Nanobody design against Kurthia thioredoxin

Target, thioredoxin from Kurthia: MSILHITNPQQINEQVATNKMVVLNFWATWCGPCRMFAEVLEQLDDNNDDIQVLKVNVDEHPEISEKFDVMGIPHTRVILNNSMYEPLVGHIPLEQLEPMLRSEIDGQ

Starting nanobody, numbered sequentially along the chain: QVQLVESGGGVVQPGRSLRLSCAASGSTSNIQKMGWYRQAPGKQRELVASIIVGSGSTNYADSVKGRFTISRDNSKNTMYLQMNSLKPEDTAVYYCYAAVLDSSNRYGGAIIYYWGQGTQVTVSS

Predicted starting complex, target first:
Amino acid sequence: MSILHITNPQQINEQVATNKMVVLNFWATWCGPCRMFAEVLEQLDDNNDDIQVLKVNVDEHPEISEKFDVMGIPHTRVILNNSMYEPLVGHIPLEQLEPMLRSEIDGQ
Amino acid sequence: QVQLVESGGGVVQPGRSLRLSCAASGSTSNIQKMGWYRQAPGKQRELVASIIVGSGSTNYADSVKGRFTISRDNSKNTMYLQMNSLKPEDTAVYYCYAAVLDSSNRYGGAIIYYWGQGTQVTVSS
């Protein structure tokens, strides 16, 4: 799968409807931790055909960030089978993130 | 932690000017970005202006371009919003914010947003 860059909320709804798991990430270009986490998200997307990664630039789309009550970045929401999990804020290494997400998917 | 205190709000006639200040205190060395949001009663918060501390790059909402100017005095950790040619539509509570690097996270940190308490600006026709 390719990482999708979101420009409106309808795109999020479309991806949630068609994918088992969606990982929605809020980021900015000046954010150092976001740059580190972008590498994790690239590997997550490369390794998992059943996980769709979505990215929202908070400076380009502040209205979307407001809807998700983003209070820090990187801000990540995991959506599995239309259920949205509590936010994860900050960089998380692949070695921690990927097993966590696989456990949730495989437990369905 | 960062604390932000806004000042300079008030009641003014249309066409007049105000200058808002936002003084930052606390752990200010890790501030990456500062800016202003505003919220009118019954409306969503709206970005007004922002400045990236390192580059000095600024951004403005279309509704305020050419009328408002954001600036920062690095020596005083104070950000300013010069608001010229004020209109009734500019009436709102203005909040300053700071995006601060927090490296206490075990693996790489996050940017955390801090907000001031807000200052009222009223443009009365």

Every structure shown and every gain, loss or neutral effect described is a computed estimate, not a measurement.

1. The first trial is p.Ile111Val in the binder's CDR3. Ile111 lies against target Trp30, Cys31, Pro33 and Ile73, and its backbone hydrogen-bonds to that of Ile73. The mutation is favored by the calculation, and this design becomes the parent, the basis for further trials. Valine keeps the hydrogen bond and the packing with Trp30 and Cys31 but draws back from Pro33 and Ile73. Fewer contacts do not explain a gain, though the shorter branched side chain may fit more comfortably.

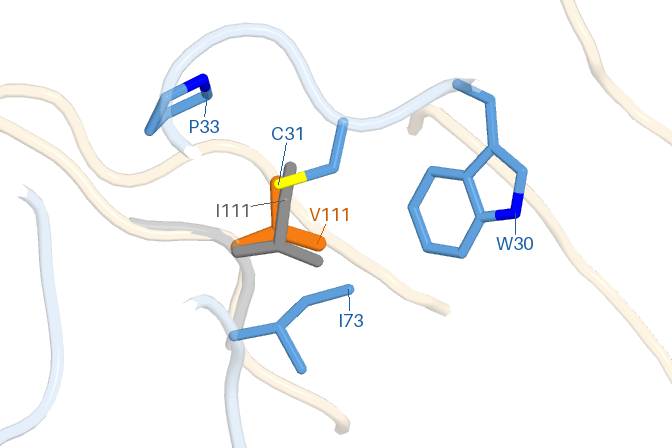
Binder p.Ile111Val beside target Trp30, Cys31, Pro33 and Ile73, with the old side chain gray, the new one orange and target residues blue. The close-ups each come from a single predicted structure, whose polar contacts are dashed; only those that persist from model to model count as bonds in the text.

2. In p.Gly108Val/p.Gly109Ser/p.Ile112Val, all in CDR3, Gly108 starts at the edge of target His91, Gly109 shares a backbone hydrogen bond with His91, and Ile112 skims target Met71, Gly72 and Val89. The result is a large predicted loss, and the parent stays. Ser109 keeps the bond and reaches target Pro33, while both valines remain peripheral. The loop may need a shape that glycine allows, but no single mutation can be blamed.

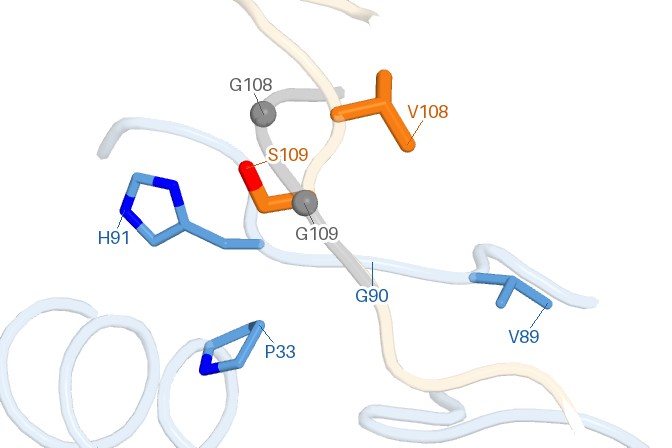
Binder p.Gly108Val/p.Gly109Ser near target Pro33, Val89, Gly90 and His91.

3. Next comes p.Gln32Pro/p.Ala99Asn/p.Leu101Phe. Gln32 in CDR1 and Ala99 in CDR3 rest on target Trp30, and Leu101 on target Pro33. The set is strongly disfavored by the calculation and is dropped. Each replacement keeps its partner, but binder Tyr113 loses contact with Trp30. A rigid proline or a larger, polar asparagine could disturb the fit around that ring.

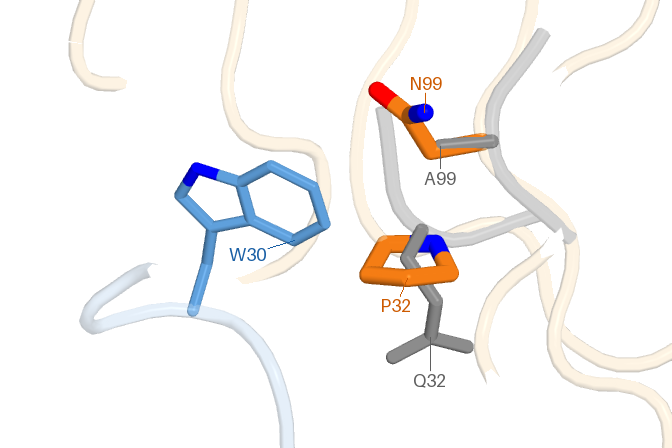
Binder p.Gln32Pro/p.Ala99Asn around target Trp30.

4. The CDR3 trial p.Tyr107Arg/p.Gly109Ile/p.Ile112Leu replaces a tyrosine lying on target Ile92, the glycine bonded to target His91, and the peripheral Ile112. It is expected to hurt and is not kept. Arg107 meets target Leu88 instead, Ile109 adds target Pro33 while keeping the bond, and Leu112 stays marginal. Placing a charge where an aromatic ring covered nonpolar surface may outweigh the added contacts.

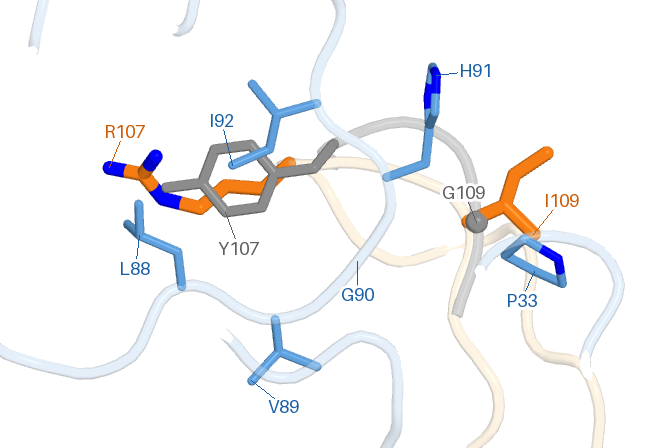
Binder p.Tyr107Arg/p.Gly109Ile with target Pro33 and the stretch from Leu88 to Ile92.

5. With p.Gly109Pro, the glycine bonded to the backbone of target His91 changes alone. This is a predicted gain and gives a new parent. Proline keeps the bond and settles against target Pro33. Nearby, binder Asn105 hydrogen-bonds to the backbone of target Val89, and Tyr107 gains packing with target Leu88 and a backbone bond to Ile92. Serine and isoleucine also reached Pro33, so the distinctive benefit may be proline's stiffening of the loop.

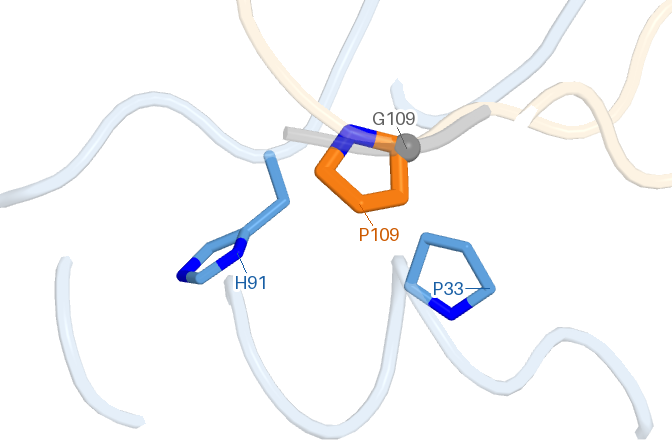
Binder p.Gly109Pro with target Pro33 and His91.

6. The mutation p.Tyr113Leu removes a CDR3 ring that contacts target Trp30, Met71, Gly72 and Ile73, at a position whose backbone bonds to Met71. The predicted loss is large, so tyrosine stays. Leucine retains only the bond and the packing with Met71. It is hydrophobic too, but apparently lacks the reach and flat face needed to span this surface.

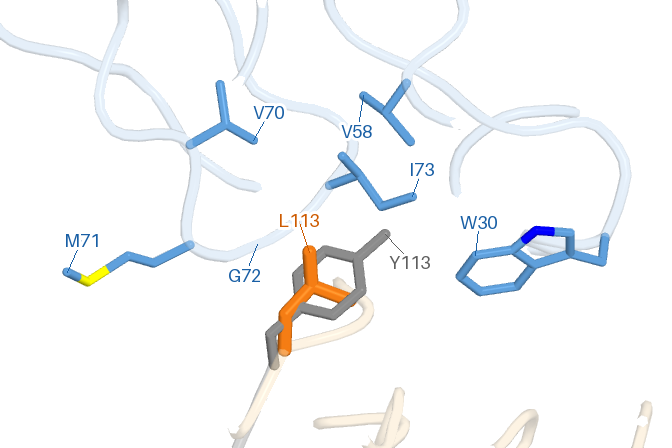
Binder p.Tyr113Leu near target Trp30, Met71, Gly72 and Ile73.

7. In p.Lys33Arg/p.Tyr107Arg/p.Ile112Leu, CDR1 Lys33 begins against target Trp30 and in a salt bridge with target Asp59. Tyr107 covers target Leu88 and Ile92, with a backbone bond to the latter, and Ile112 is peripheral. The calculation heavily disfavors the combination, leaving the parent in place. Arg33 preserves lysine's interactions and Leu112 changes little, but Arg107 gives up both the packing and the bond. That makes position 107 the likeliest cause, although it is not isolated.

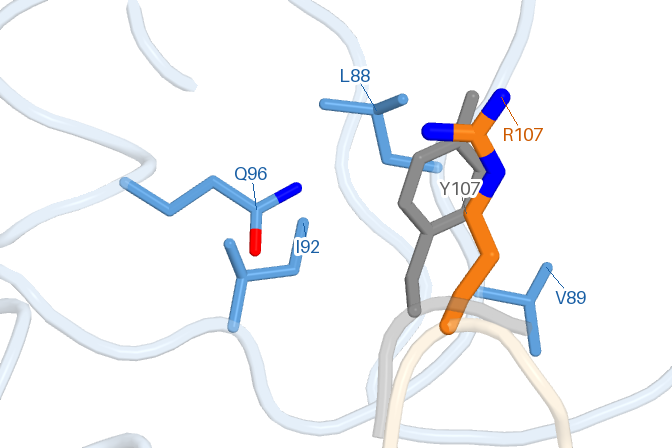
Binder p.Tyr107Arg near target Leu88, Val89, Ile92 and Gln96.

8. The trial p.Leu101Tyr enlarges a CDR3 residue resting on target Pro33. The predicted effect is neutral, and the parent keeps leucine. Tyrosine touches the same proline, while binder Tyr107 loses its backbone bond to target Ile92. There seems to be room for a ring here, but no extra partner for it.

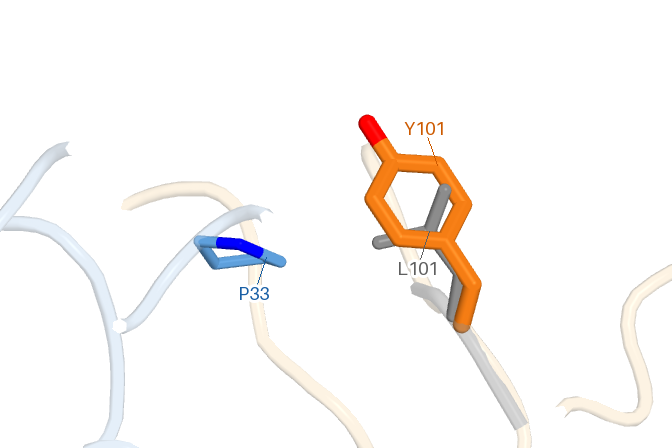
Binder p.Leu101Tyr against target Pro33.

9. The set p.Lys33Asn/p.Ala110Ser/p.Val111Ile changes the lysine paired with target Asp59 and Trp30, a CDR3 alanine loosely bordered by target Pro33, Ile73, Pro74, Val89 and Gly90, and the valine on target Trp30 and Cys31. It is expected to hurt badly and is discarded. Asn33 loses the salt bridge, Ser110 meets Val89, and Ile111 regains Pro33 and Ile73. The set undoes the gain of trial 1 and puts a hydroxyl in mostly nonpolar surroundings, either of which could contribute alongside the lost charge.

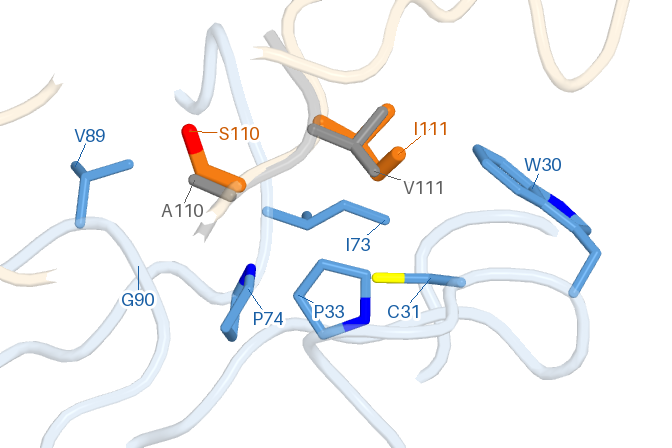
Binder p.Ala110Ser/p.Val111Ile among target Trp30, Cys31, Pro33, Ile73, Pro74, Val89 and Gly90.

10. On its own, p.Lys33Asp reverses the charge of the residue that lies on target Trp30 and pairs with target Asp59. A large predicted loss follows, and the mutation is set aside. Aspartate still touches Trp30, but the salt bridge is gone. A negative charge near Asp59 is probably repelled, and it makes a poor cover for tryptophan.

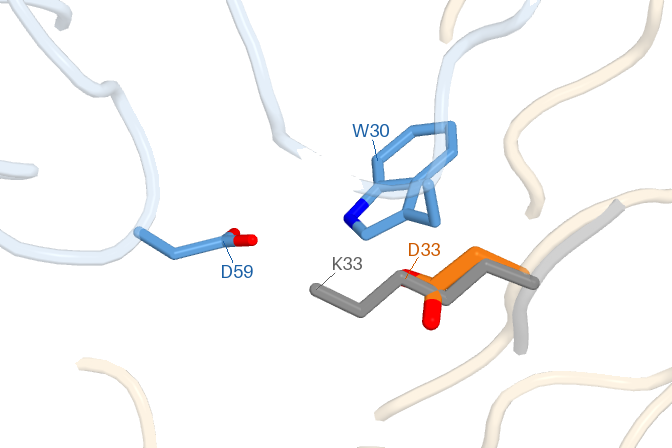
Binder p.Lys33Asp with target Trp30 and Asp59.

11. The trial p.Lys33Ile/p.Asn105Ser/p.Ile112Tyr alters the same lysine, the CDR3 asparagine bonded to the backbone of target Val89, and the isoleucine skimming target Met71, Gly72 and Val89. The calculation favors it, and all three mutations pass into the new parent. Ile33 keeps Trp30 without the salt bridge, Ser105 loses the hydrogen bond, and Tyr112 lies firmly on Gly72 and Val89. Binder Gln32 leaves Trp30 and Tyr113 stops packing with Met71 and Gly72, while framework Tyr37, Gln44 and Leu47 meet target Pro62, Glu63 and Asp59, respectively. Better nonpolar coverage may repay the lost polar bonds, but the credit cannot be divided among the mutations.

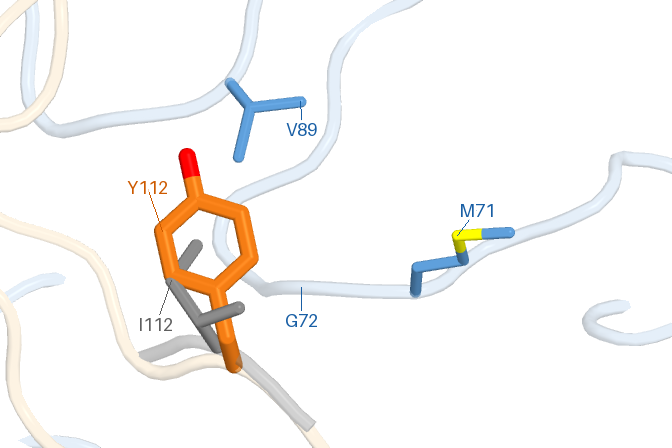
Binder p.Ile112Tyr with target Met71, Gly72 and Val89.

12. In p.Ile33Met/p.Leu101Ile/p.Tyr107Ile, the outgoing residues contact target Trp30, Pro33, and Leu88 with Ile92, respectively. The trial is strongly disfavored, and the parent holds. Met33 and Ile101 keep their partners, but Ile107 reaches only Ile92. Binder Leu47 also leaves target Asp59, and Val111 shifts from target Ile73 to Pro33. All the replacements are hydrophobic, which suggests that shape matters as well.

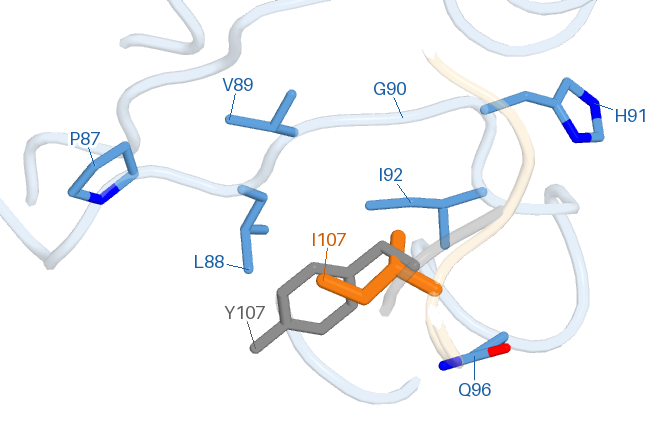
Binder p.Tyr107Ile near target Leu88, Val89, His91, Ile92 and Gln96.

13. The single mutation p.Pro109Arg replaces the proline that rests on target Pro33 and bonds to the backbone of target His91. It is expected to hurt, so proline remains. Arginine keeps both interactions, and binder Gly108 even adds a backbone bond to His91. The contacts do not account for the loss, but it fits the idea that proline helps by restraining the loop.

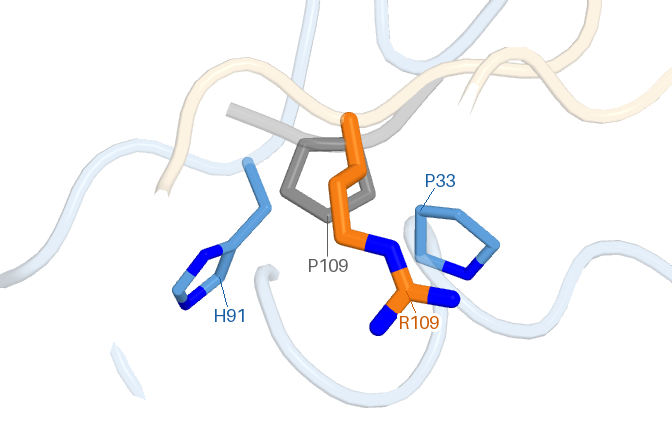
Binder p.Pro109Arg with target Pro33 and His91.

14. The combination p.Ile33Met/p.Gly108Tyr/p.Pro109Leu changes the isoleucine on target Trp30, a glycine grazing target Val89, Gly90 and His91, and the proline on target Pro33. The outcome is a large predicted loss, and none is carried forward. Met33 stays on Trp30, Tyr108 reaches target Ile92 and hydrogen-bonds to Gln96, and Leu109 adds target Met36. However, binder Tyr107 leaves target Leu88, and the framework contacts with Glu63 and Asp59 disappear. Replacing the Gly-Pro pair may reshape the loop and shift the whole binder.

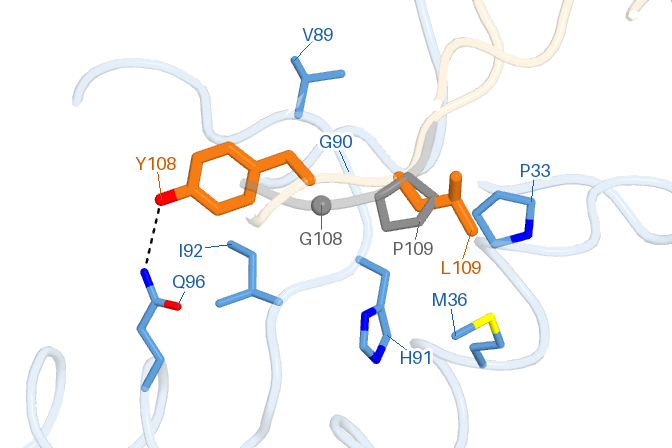
Binder p.Gly108Tyr/p.Pro109Leu near target Pro33, Met36, His91, Ile92 and Gln96.

15. With p.Tyr113Glu, an acid replaces the ring that now contacts target Trp30 and Ile73, at the position bonded to the backbone of target Met71. This is heavily disfavored by the calculation and is not adopted. The complex cannot be modelled reliably, so the new contacts are unknown. Losing the ring was already costly with leucine, and burying a charge would probably add to the cost.

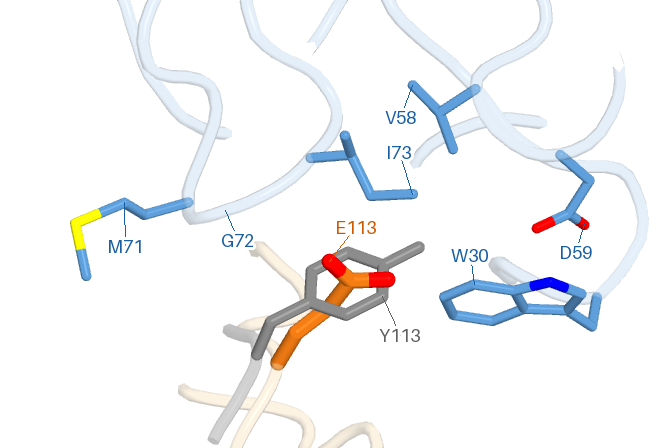
Binder p.Tyr113Glu near target Trp30, Asp59, Met71, Gly72 and Ile73.

16. The mutation p.Ala110Phe enlarges the alanine in light contact with target Pro33, Ile73, Pro74, Val89 and Gly90. It is expected to hurt severely, and the parent is unchanged. No dependable binding arrangement emerges from the modelling. Light contact with so many neighbors may indicate a snug space, too small for a phenyl ring.

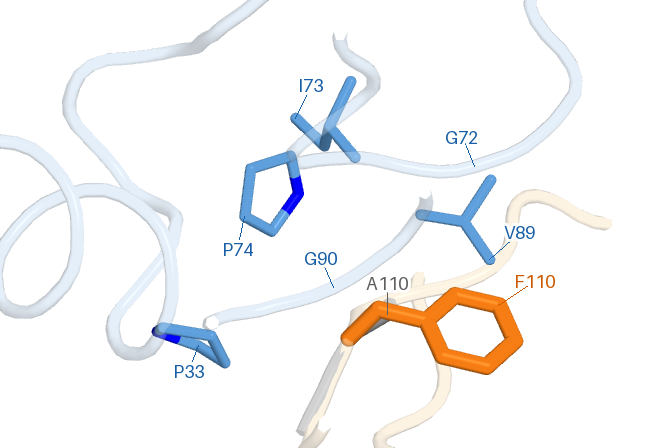
Binder p.Ala110Phe among target Pro33, Gly72, Ile73, Pro74, Val89 and Gly90.

The best design is that of trial 11, carrying p.Lys33Ile/p.Asn105Ser/p.Gly109Pro/p.Ile111Val/p.Ile112Tyr. It is a large predicted gain over the start, with a confidently modelled interface.

Final nanobody: QVQLVESGGGVVQPGRSLRLSCAASGSTSNIQIMGWYRQAPGKQRELVASIIVGSGSTNYADSVKGRFTISRDNSKNTMYLQMNSLKPEDTAVYYCYAAVLDSSSRYGPAVYYYWGQGTQVTVSS

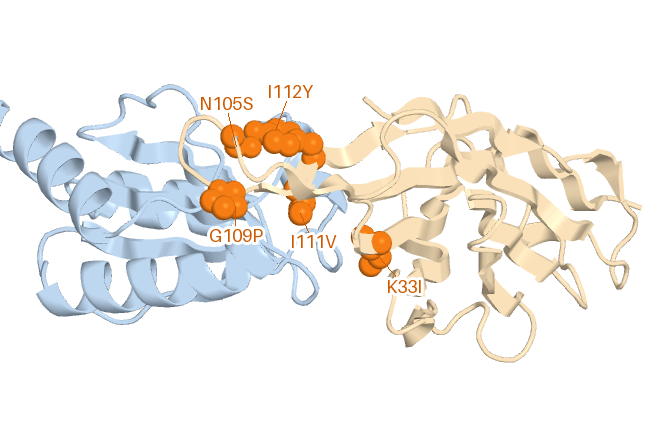
The whole final complex, with the target pale blue, the binder pale orange and side chains that differ from the start as orange spheres.

The predictions favor a binder that surrounds target Trp30 with well-fitted, largely nonpolar side chains, here Ile33, Ile52, Ala99, Val111 and Tyr113. They also favor a CDR3 whose backbone bonds to target His91, Ile73 and Met71 through positions 109, 111 and 113. The framework adds contacts around target Asp59, Pro62 and Glu63, and a salt bridge from binder Arg45 to target Glu66.

On the binder, the clearest preferences are proline at 109, valine over isoleucine at 111, tyrosine at 113 and a small residue at 110. Position 101 accepts leucine or tyrosine against target Pro33. Support for Ile33, Tyr107, Gly108 and Tyr112 comes only from combined mutations, with the two tyrosines covering target Leu88 and Ile92, and Gly72 and Val89, respectively.

The calculations argue against an acid at binder position 33 or 113, bulk at 110, arginine at 109 and probably arginine at 107. The salt bridge to target Asp59 appears dispensable, and added contacts alone are a poor guide to predicted binding.